Mutating a minibinder against an Asp23/Gls24 family protein

The target is an archaeal envelope stress response protein of the Asp23/Gls24 family.

Target sequence: MITPDFAAYAIGIDVHFHRAVSVADLTGKVEGLLSRIASECVTAGAYLIGHIKCVVETDDKGYLAVSVVDAARPPQKRGGLEEGFGEADIIVNVLLYGLSRSRIQEIVDPLVHEMLSFPGAHLHIEDLEKEHQHEDHGDHDHEHGHHHDHH

Starting binder: SVEVDVLHYLDDNFVLKPEDNKKLIEAMKEVIKNPTKEGILKAMIDFVKAIGVDSDEVIKEIEEFVDEVLKRN

Folding the sequences together gives this model.
């Protein structure tokens, strides 16, 4: 058995909308997703729910950050999106105490597929941490330059 | 608890991205391992510098936060 520890799981979702999506509808789906992730993680044994966040970025229609700090409280929002975007990059990032990364993945992946499915939308999903470990290759692309400018 | 309050502070006051997860986990482990004023300050200041924030004002705000959270807990 593993001593309880912090674990994190993050995925990126590239959504291409074939039909216009309302900002309110997208915001509601993101809020619902995070609330469900938080409640299911607590049910599964998480001690701490501290950093469950979803960031929605668009090219020129702003960004939205939603976070859940407590499964019993409504999500908090920061930023804002303007109507009229045809695609979005969505990042779901879960960091908590008391569950393994694989347990978090088992909770998050089905919920993302269920709740971020939009009619006429195409989704591309990737595991942001497993794939690269974010090791520095001596490259400066790791900075991305947008680290701190992110809306 | 102190570690919960620290995590919420960092999430609330900084834009945290998936590439910061390793650094954030390391900081949180240090807070749990060494929950003194000096230990928490070092963990938090090292973290914010690692994500590219190096401002005397931010450091001062962190110092005030640590005093507050230790008084509260």
């Amino acid at each position: 058995m593993i001593t309880p520890d912090f674990a994190a799981y993050a995925i990126g979702i590239d959504v291409h909308f074939h039909r216009a999506v309302s900002v309110a509808d997208l915001t509601g789906k993101v809020e619902g997703l995070l609330s469900r992730i938080a409640s299911e993680c607590v049910t599964a044994g998480a001690y701490l729910i501290g950093h469950i966040k979803c960031v929605v970025e668009t090219d020129d229609k702003g960004y939205l950050a939603v976070s859940v700090v407590d499964a019993a409280r409504p999500p908090q929002k920061r930023g804002g999106l303007e109507e009229g975007f045809g695609e979005a990059d969505i990042i779901v990032n879960v960091l908590l105490y008391g569950l393994s990364r694989s347990r978090i993945q088992e909770i998050v992946d089905p919920l993302v597929h269920e709740m971020l499915s939009f009619p006429g939308a195409h989704l591309h999903i990737e595991d942001l941490e497993k794939e690269h470990q974010h090791e520095d290759h001596g490259d400066h692309d790791h900075e991305h330059g947008h680290h701190h400018d992110h809306h | 608890s102190v570690e919960v309050d620290v995590l919420h502070y960092l999430d609330d006051n900084f834009v945290l991205k998936p590439e910061d997860n390793k650094k954030l986990i390391e900081a949180m482990k240090e807070v749990i391992k060494n929950p003194t004023k000096e230990g928490i300050l070092k963990a938090m200041i090292d973290f914010v510098k690692a994500i590219g924030v190096d401002s005397d004002e931010v450091i001062k705000e962190i110092e005030e936060f640590v005093d507050e959270v230790l008084k509260r807990n």

All structures here are computed, and every statement about binding is a prediction drawn from a modeled interface, not a measurement.

H8Y+L16Y is disfavored by the calculation relative to the starting binder, our parent. In the parent, H8 on the first helix lies against target G50 and V69, and L16 in the following loop rests on target H51. Two tyrosines may be too bulky here, but the mutant has no reliable placement, and either could be responsible.

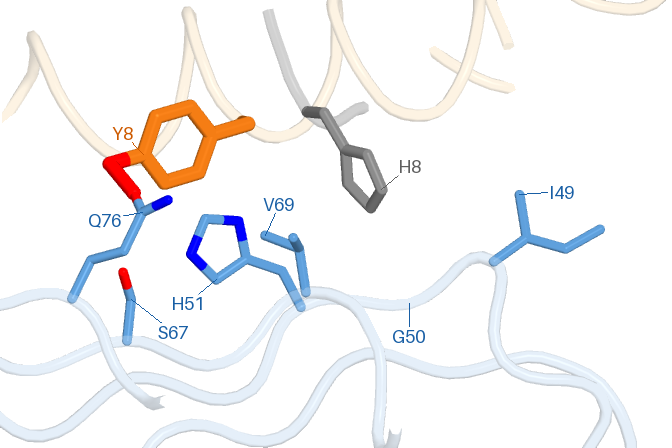
H8Y near target G50, H51 and V69, with the old side chain gray, the new one orange and target residues blue. These views use one predicted model apiece and draw its polar contacts as dashes; some don't hold up in repeat predictions, and the text doesn't count them.

E3D+L7A+G52Q is inferior by the score. Binder E3 and G52 make no lasting contact, whereas L7 covers target G50 and L95. A glycine in a strand leaves room for a partner's side chain, so shortening L7 is the natural suspect, though it is not isolated and the complex cannot be modeled with confidence.

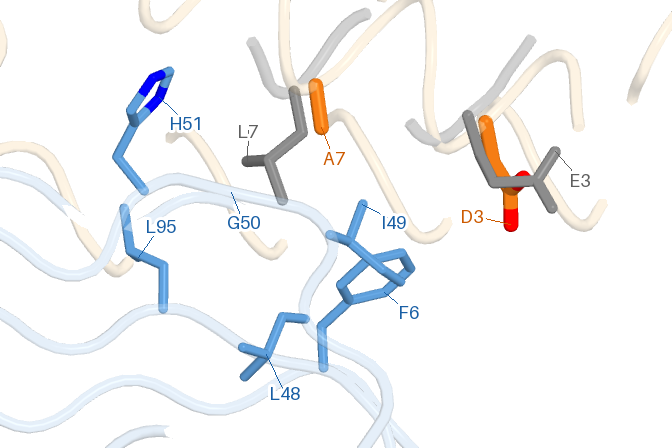
L7A and E3D, with target F6, L48, G50 and L95.

Predicted affinity is lower for K17H+L24Y. The binder's loop residue K17 only grazes target N93, while L24 on the second helix makes a hydrophobic contact with target L95. A larger, more polar tyrosine may fit that spot poorly, but there is no dependable structure to check.

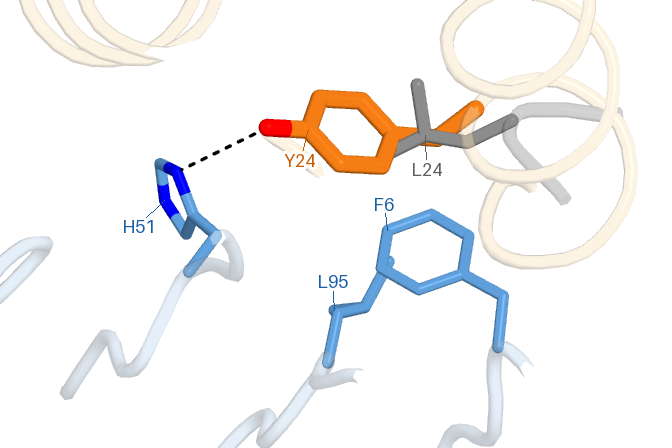
L24Y beside target F6, H51 and L95.

L16K+I25T underperforms in silico, again with an uncertain binding mode. Both mutations put polar groups where the parent uses hydrocarbon: L16 against target H51, and I25 against target F6, A7 and L95. Their effects cannot be separated.

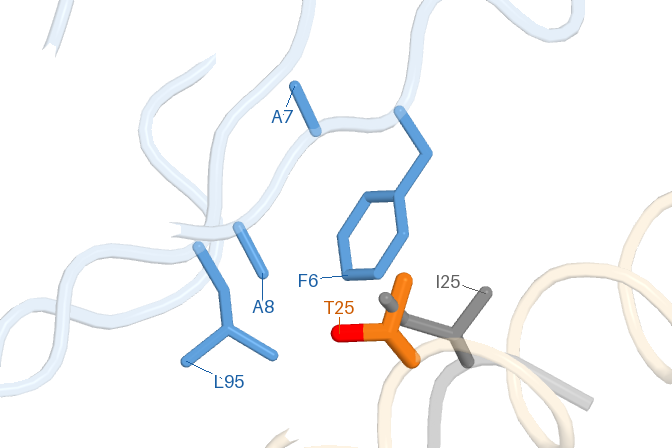
I25T, with target F6, A7, A8 and L95.

The calculation disfavors L16E+K29H and finds no convincing placement for it. Glutamate puts a charge where the binder's leucine meets target H51, and a mostly neutral histidine is unlikely to keep the salt bridge from binder K29 to target D5. Either could contribute.

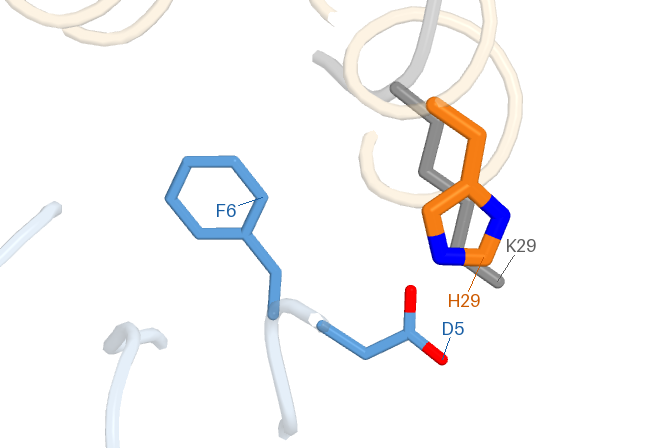
K29H near target D5 and F6.

E3V leaves predicted affinity about the same. The binder's glutamate has no steady partner, and the valine just brushes target F6, apparently too lightly to matter. The parent stays.

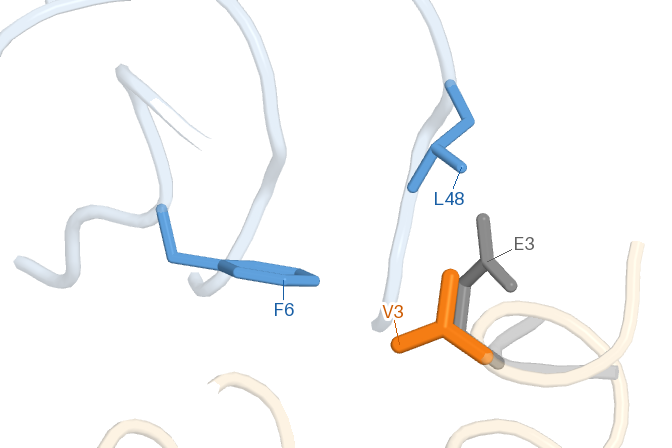
E3V, with target F6 and L48.

D11S is favored by the calculation and becomes the parent. The aspartate, on the first helix, packs against and hydrogen-bonds to target H51 and forms a salt bridge with target K53. Serine keeps both H51 interactions, adds a hydrogen bond to the target's G50 backbone, and replaces the salt bridge with a hydrogen bond from its own backbone to K53.

The binder shifts as well. Its D12 reaches target V69, F14 makes a backbone hydrogen bond to target K53, and L16 moves from target H51 to K53, while binder L7 leaves target L95 and binder N21 loses a hydrogen bond to target E129. A small, neutral hydroxyl probably lets the helix settle better against this strand, which seems worth more than the charge pair.

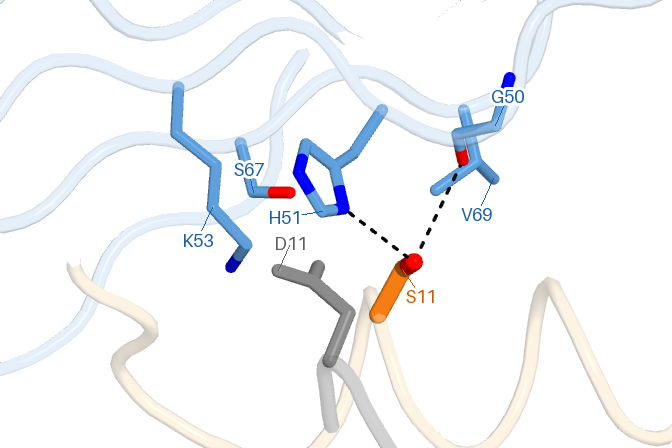
D11S among target G50, H51, K53 and V69.

K22E+K29E is inferior by the score. Neither of these second-helix positions holds a steady target contact before or after, the K29 salt bridge being already absent from this parent. The contacts offer no explanation, although replacing two positive charges with negative ones could be unwelcome opposite an acidic target.

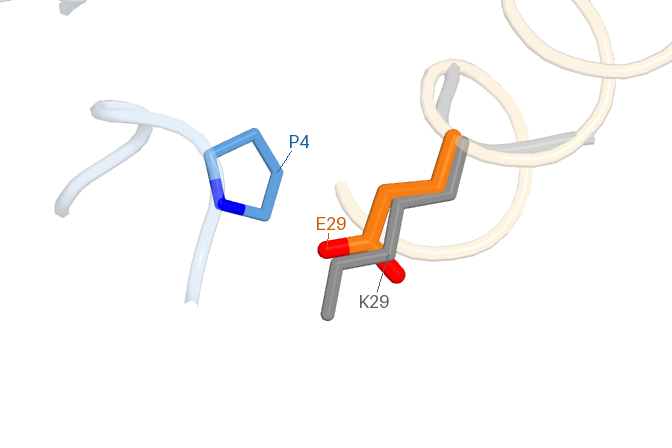
K29E near target P4, with the old binder laid onto the new pose.

E3R+K17E has lower predicted affinity. Binder position 3 loses a faint touch on target M1, and position 17 still only skims target N93. The larger changes are elsewhere: binder I25 and I32 gain packing on target A7 and F6, but S11 loses its bond to the target's G50 backbone, and F14 and L16 both let go of target K53. Loosening the hold on that strand plausibly outweighs the new packing.

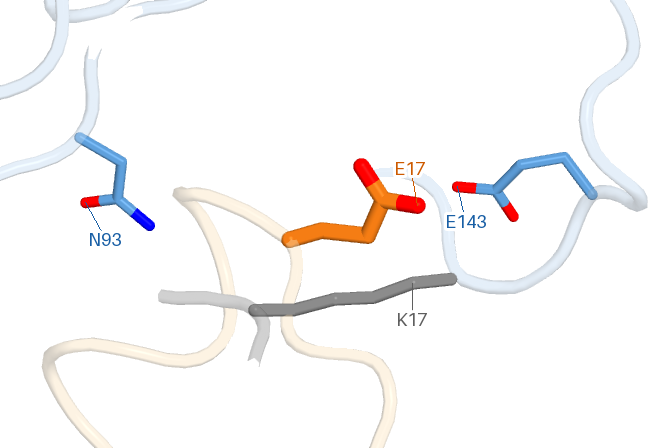
K17E, with target N93 and E143.

K22Q+K23P outperforms the parent in silico and is carried forward. Neither binder position has a steady contact with the target in either model, so the contacts do not explain the gain. Proline may alter the early part of the second helix, and two positive charges are gone, but any benefit from these is conjecture.

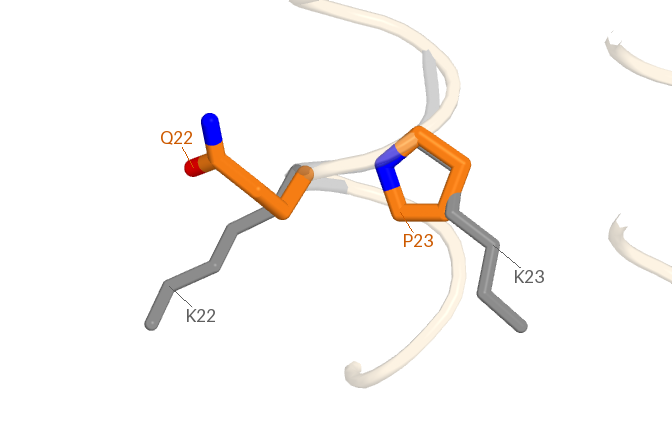
K22Q and K23P, with the old binder laid onto the new pose and no target residue close enough to draw.

I25G+N34D is disfavored. Binder I25 sits on target F6 and L95, and glycine retains only a trace of the F6 contact; position 34, in a loop, has no steady partner either way. On the first helix, L7 also loses target F6 and H8 loses target G50. In this parent, removing the isoleucine seems to disturb packing beyond its own site.

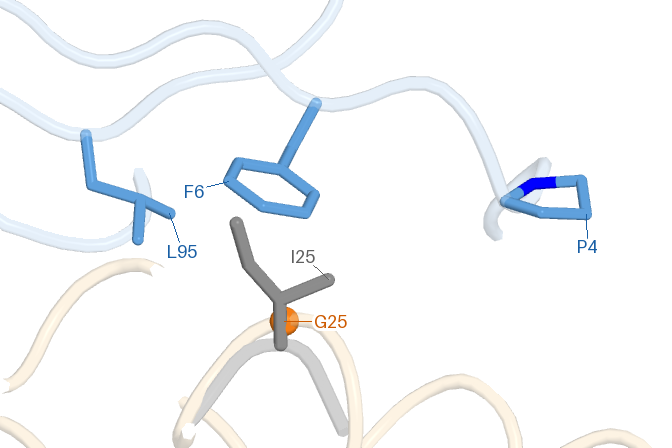
I25G, with target P4, F6 and L95.

I25G alone is far inferior by the score, and the model no longer places the binder reliably. This isolates the glycine as costly in the present parent, presumably because it removes the packing on target F6 and L95 and adds flexibility to a helix.

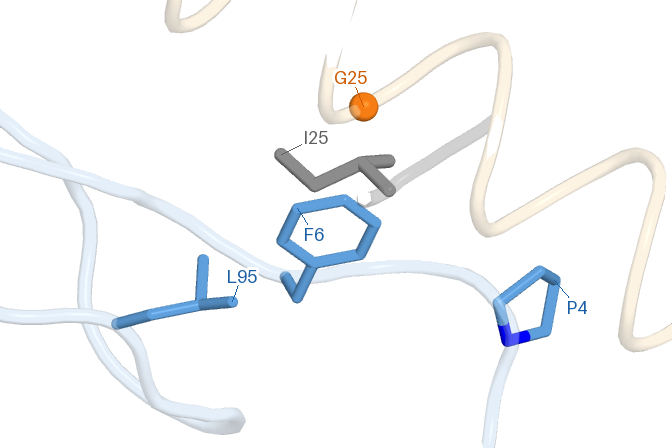
The single mutation I25G beside target P4, F6 and L95.

With M28Q, predicted affinity is much lower and no trustworthy complex emerges. Binder M28 makes only glancing contact with target I2, too little to account for such a drop. The methionine may support the binder's own core or the hydrophobic edge of the interface, where a polar amide would suit less well.

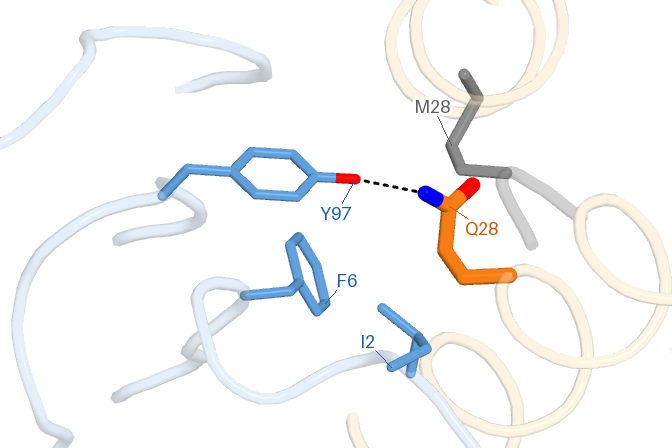
M28Q near target I2, F6 and Y97.

S11N+L16H underperforms badly in silico. The binder's asparagine keeps the serine's contacts with target H51 and K53 and even bonds to the target's G50 backbone, a link this parent lacks, but H16 hardly reaches K53, where leucine packs. The binder shifts, bringing V15 onto target H51 and K53 and I25 onto target A7, while L7, H8 and D12 come off target F6, G50 and V69, respectively. Extra hydrogen bonds apparently do not make up for lost packing along the first helix, whichever mutation is the cause.

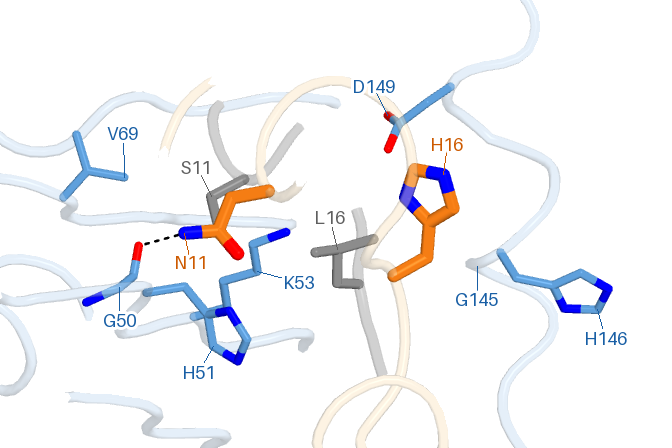
S11N and L16H, with target G50, H51, K53 and V69.

The calculation strongly disfavors E3V+N21Q, leaving its placement unresolved. Binder N21 packs on target A8 and L95 and hydrogen-bonds to both H51 and N93, linking two target strands. Glutamine carries the same amide one carbon farther out and may overshoot those partners. E3V made little difference earlier, which points toward N21Q, but in this parent E3 lies against target I2 and could share the blame.

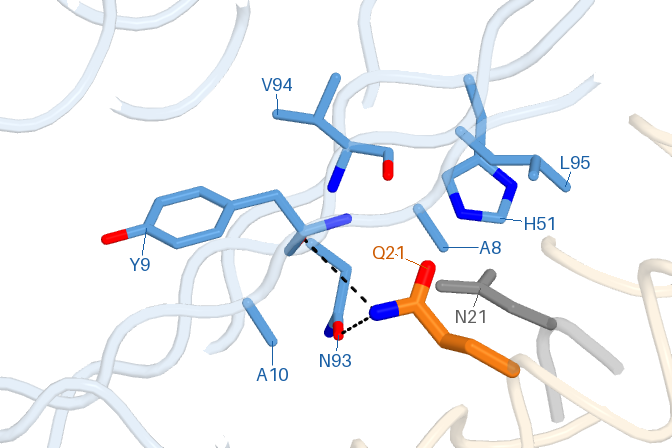
N21Q among target A8, H51, N93 and L95.

V4T+D20E+I25G is far superior by the score and becomes the parent. The mutated sites hardly explain it: T4 touches target I2 and L48 more lightly than valine, E20 has no steady partner, just like D20, and G25 gives up target L95 and most of F6. The binder, however, reseats itself. L7 moves from target F6 to Y97, and V15 packs on target H51 and makes a backbone hydrogen bond to K53, while binder D12 and N13 release target V69 and R78.

The glycine that is so costly alone is thus accommodated in this combination, perhaps because the new arrangement no longer depends on I25. The V15 contacts cannot be the whole story, since they also appear in S11N+L16H, and no single mutation can take the credit.

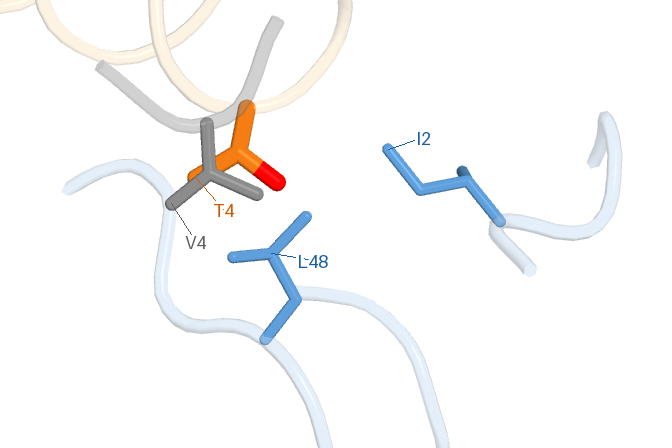
V4T beside target I2 and L48.

T4S has much lower predicted affinity, and its binding mode is uncertain. The mutation removes just one methyl group from a binder residue in light contact with target I2 and L48. Both valine and threonine support a defined complex, so a branched side chain here may help seat the start of the first helix.

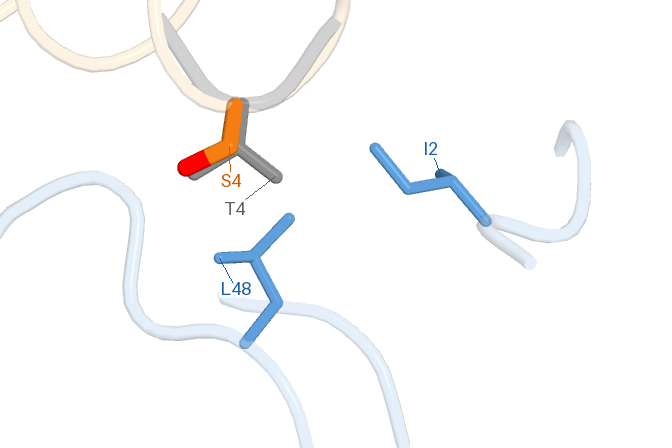
T4S near target I2 and L48, with the mutant laid onto the earlier design's pose.

L7A+E19V is strongly disfavored by the calculation. Binder L7 spans target L48, G50 and Y97, whereas alanine reaches only G50; position 19 makes no steady contact in either form. The binder shifts, and its H8 loses both the hydrogen bond to the target's I49 backbone and the packing on G50. New contacts from binder D5, L24 and G25 to target R73, H51 and Y97, respectively, do not compensate. Lost leucine packing is the likeliest cause, consistent with the earlier mutant containing L7A, though neither tests it alone.

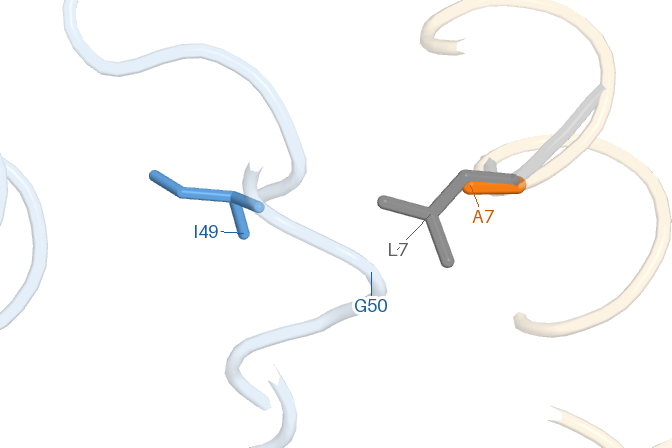
L7A, with target I49 and G50 and the old binder laid onto the new pose.

The best design overall is the parent produced by V4T+D20E+I25G, which also carries D11S and K22Q+K23P. Its interface is modeled with confidence, and its predicted affinity is far higher than that of the starting binder.

Final binder: SVETDVLHYLSDNFVLKPEENQPLGEAMKEVIKNPTKEGILKAMIDFVKAIGVDSDEVIKEIEEFVDEVLKRN

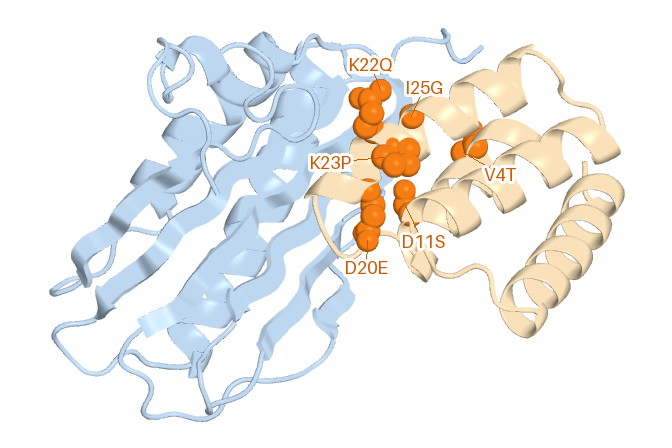
The whole final complex, with the target pale blue, the binder pale orange and side chains that differ from the start as orange spheres.

The predictions favor a binder that lies closely along the target strand from L48 to K53. On the first helix, that means a leucine-sized hydrophobic residue at 7 to cover target L48, G50 and Y97, histidine at 8 to pack on G50 and V69 and bond to the I49 backbone, and a small hydroxyl at 11 for H51. Position 4 appears to need a branched side chain. In the loop, binder V15 packs on target H51 and offers its backbone to K53.

On the second helix, the favored design sets P18 against target A10, I91 and N93, and uses the short amide of N21 to bridge target H51 and N93. Binder L24 covers target L95, while K29 packs on target P4 and F6, and I32 on target I2.

The calculations argue against serine at binder position 4, glutamine at 28, and glycine at 25 without its accompanying mutations. Less directly, since these are only tested in combination, they discourage shortening L7, lengthening N21, placing tyrosine at 8 or 24, replacing L16 with polar or aromatic residues, and turning the lysines at 17, 22 and 29 into glutamates. Above all, they favor keeping the first helix well packed, since salt bridges and hydrogen bonds gained elsewhere do not rescue the mutants that loosen it.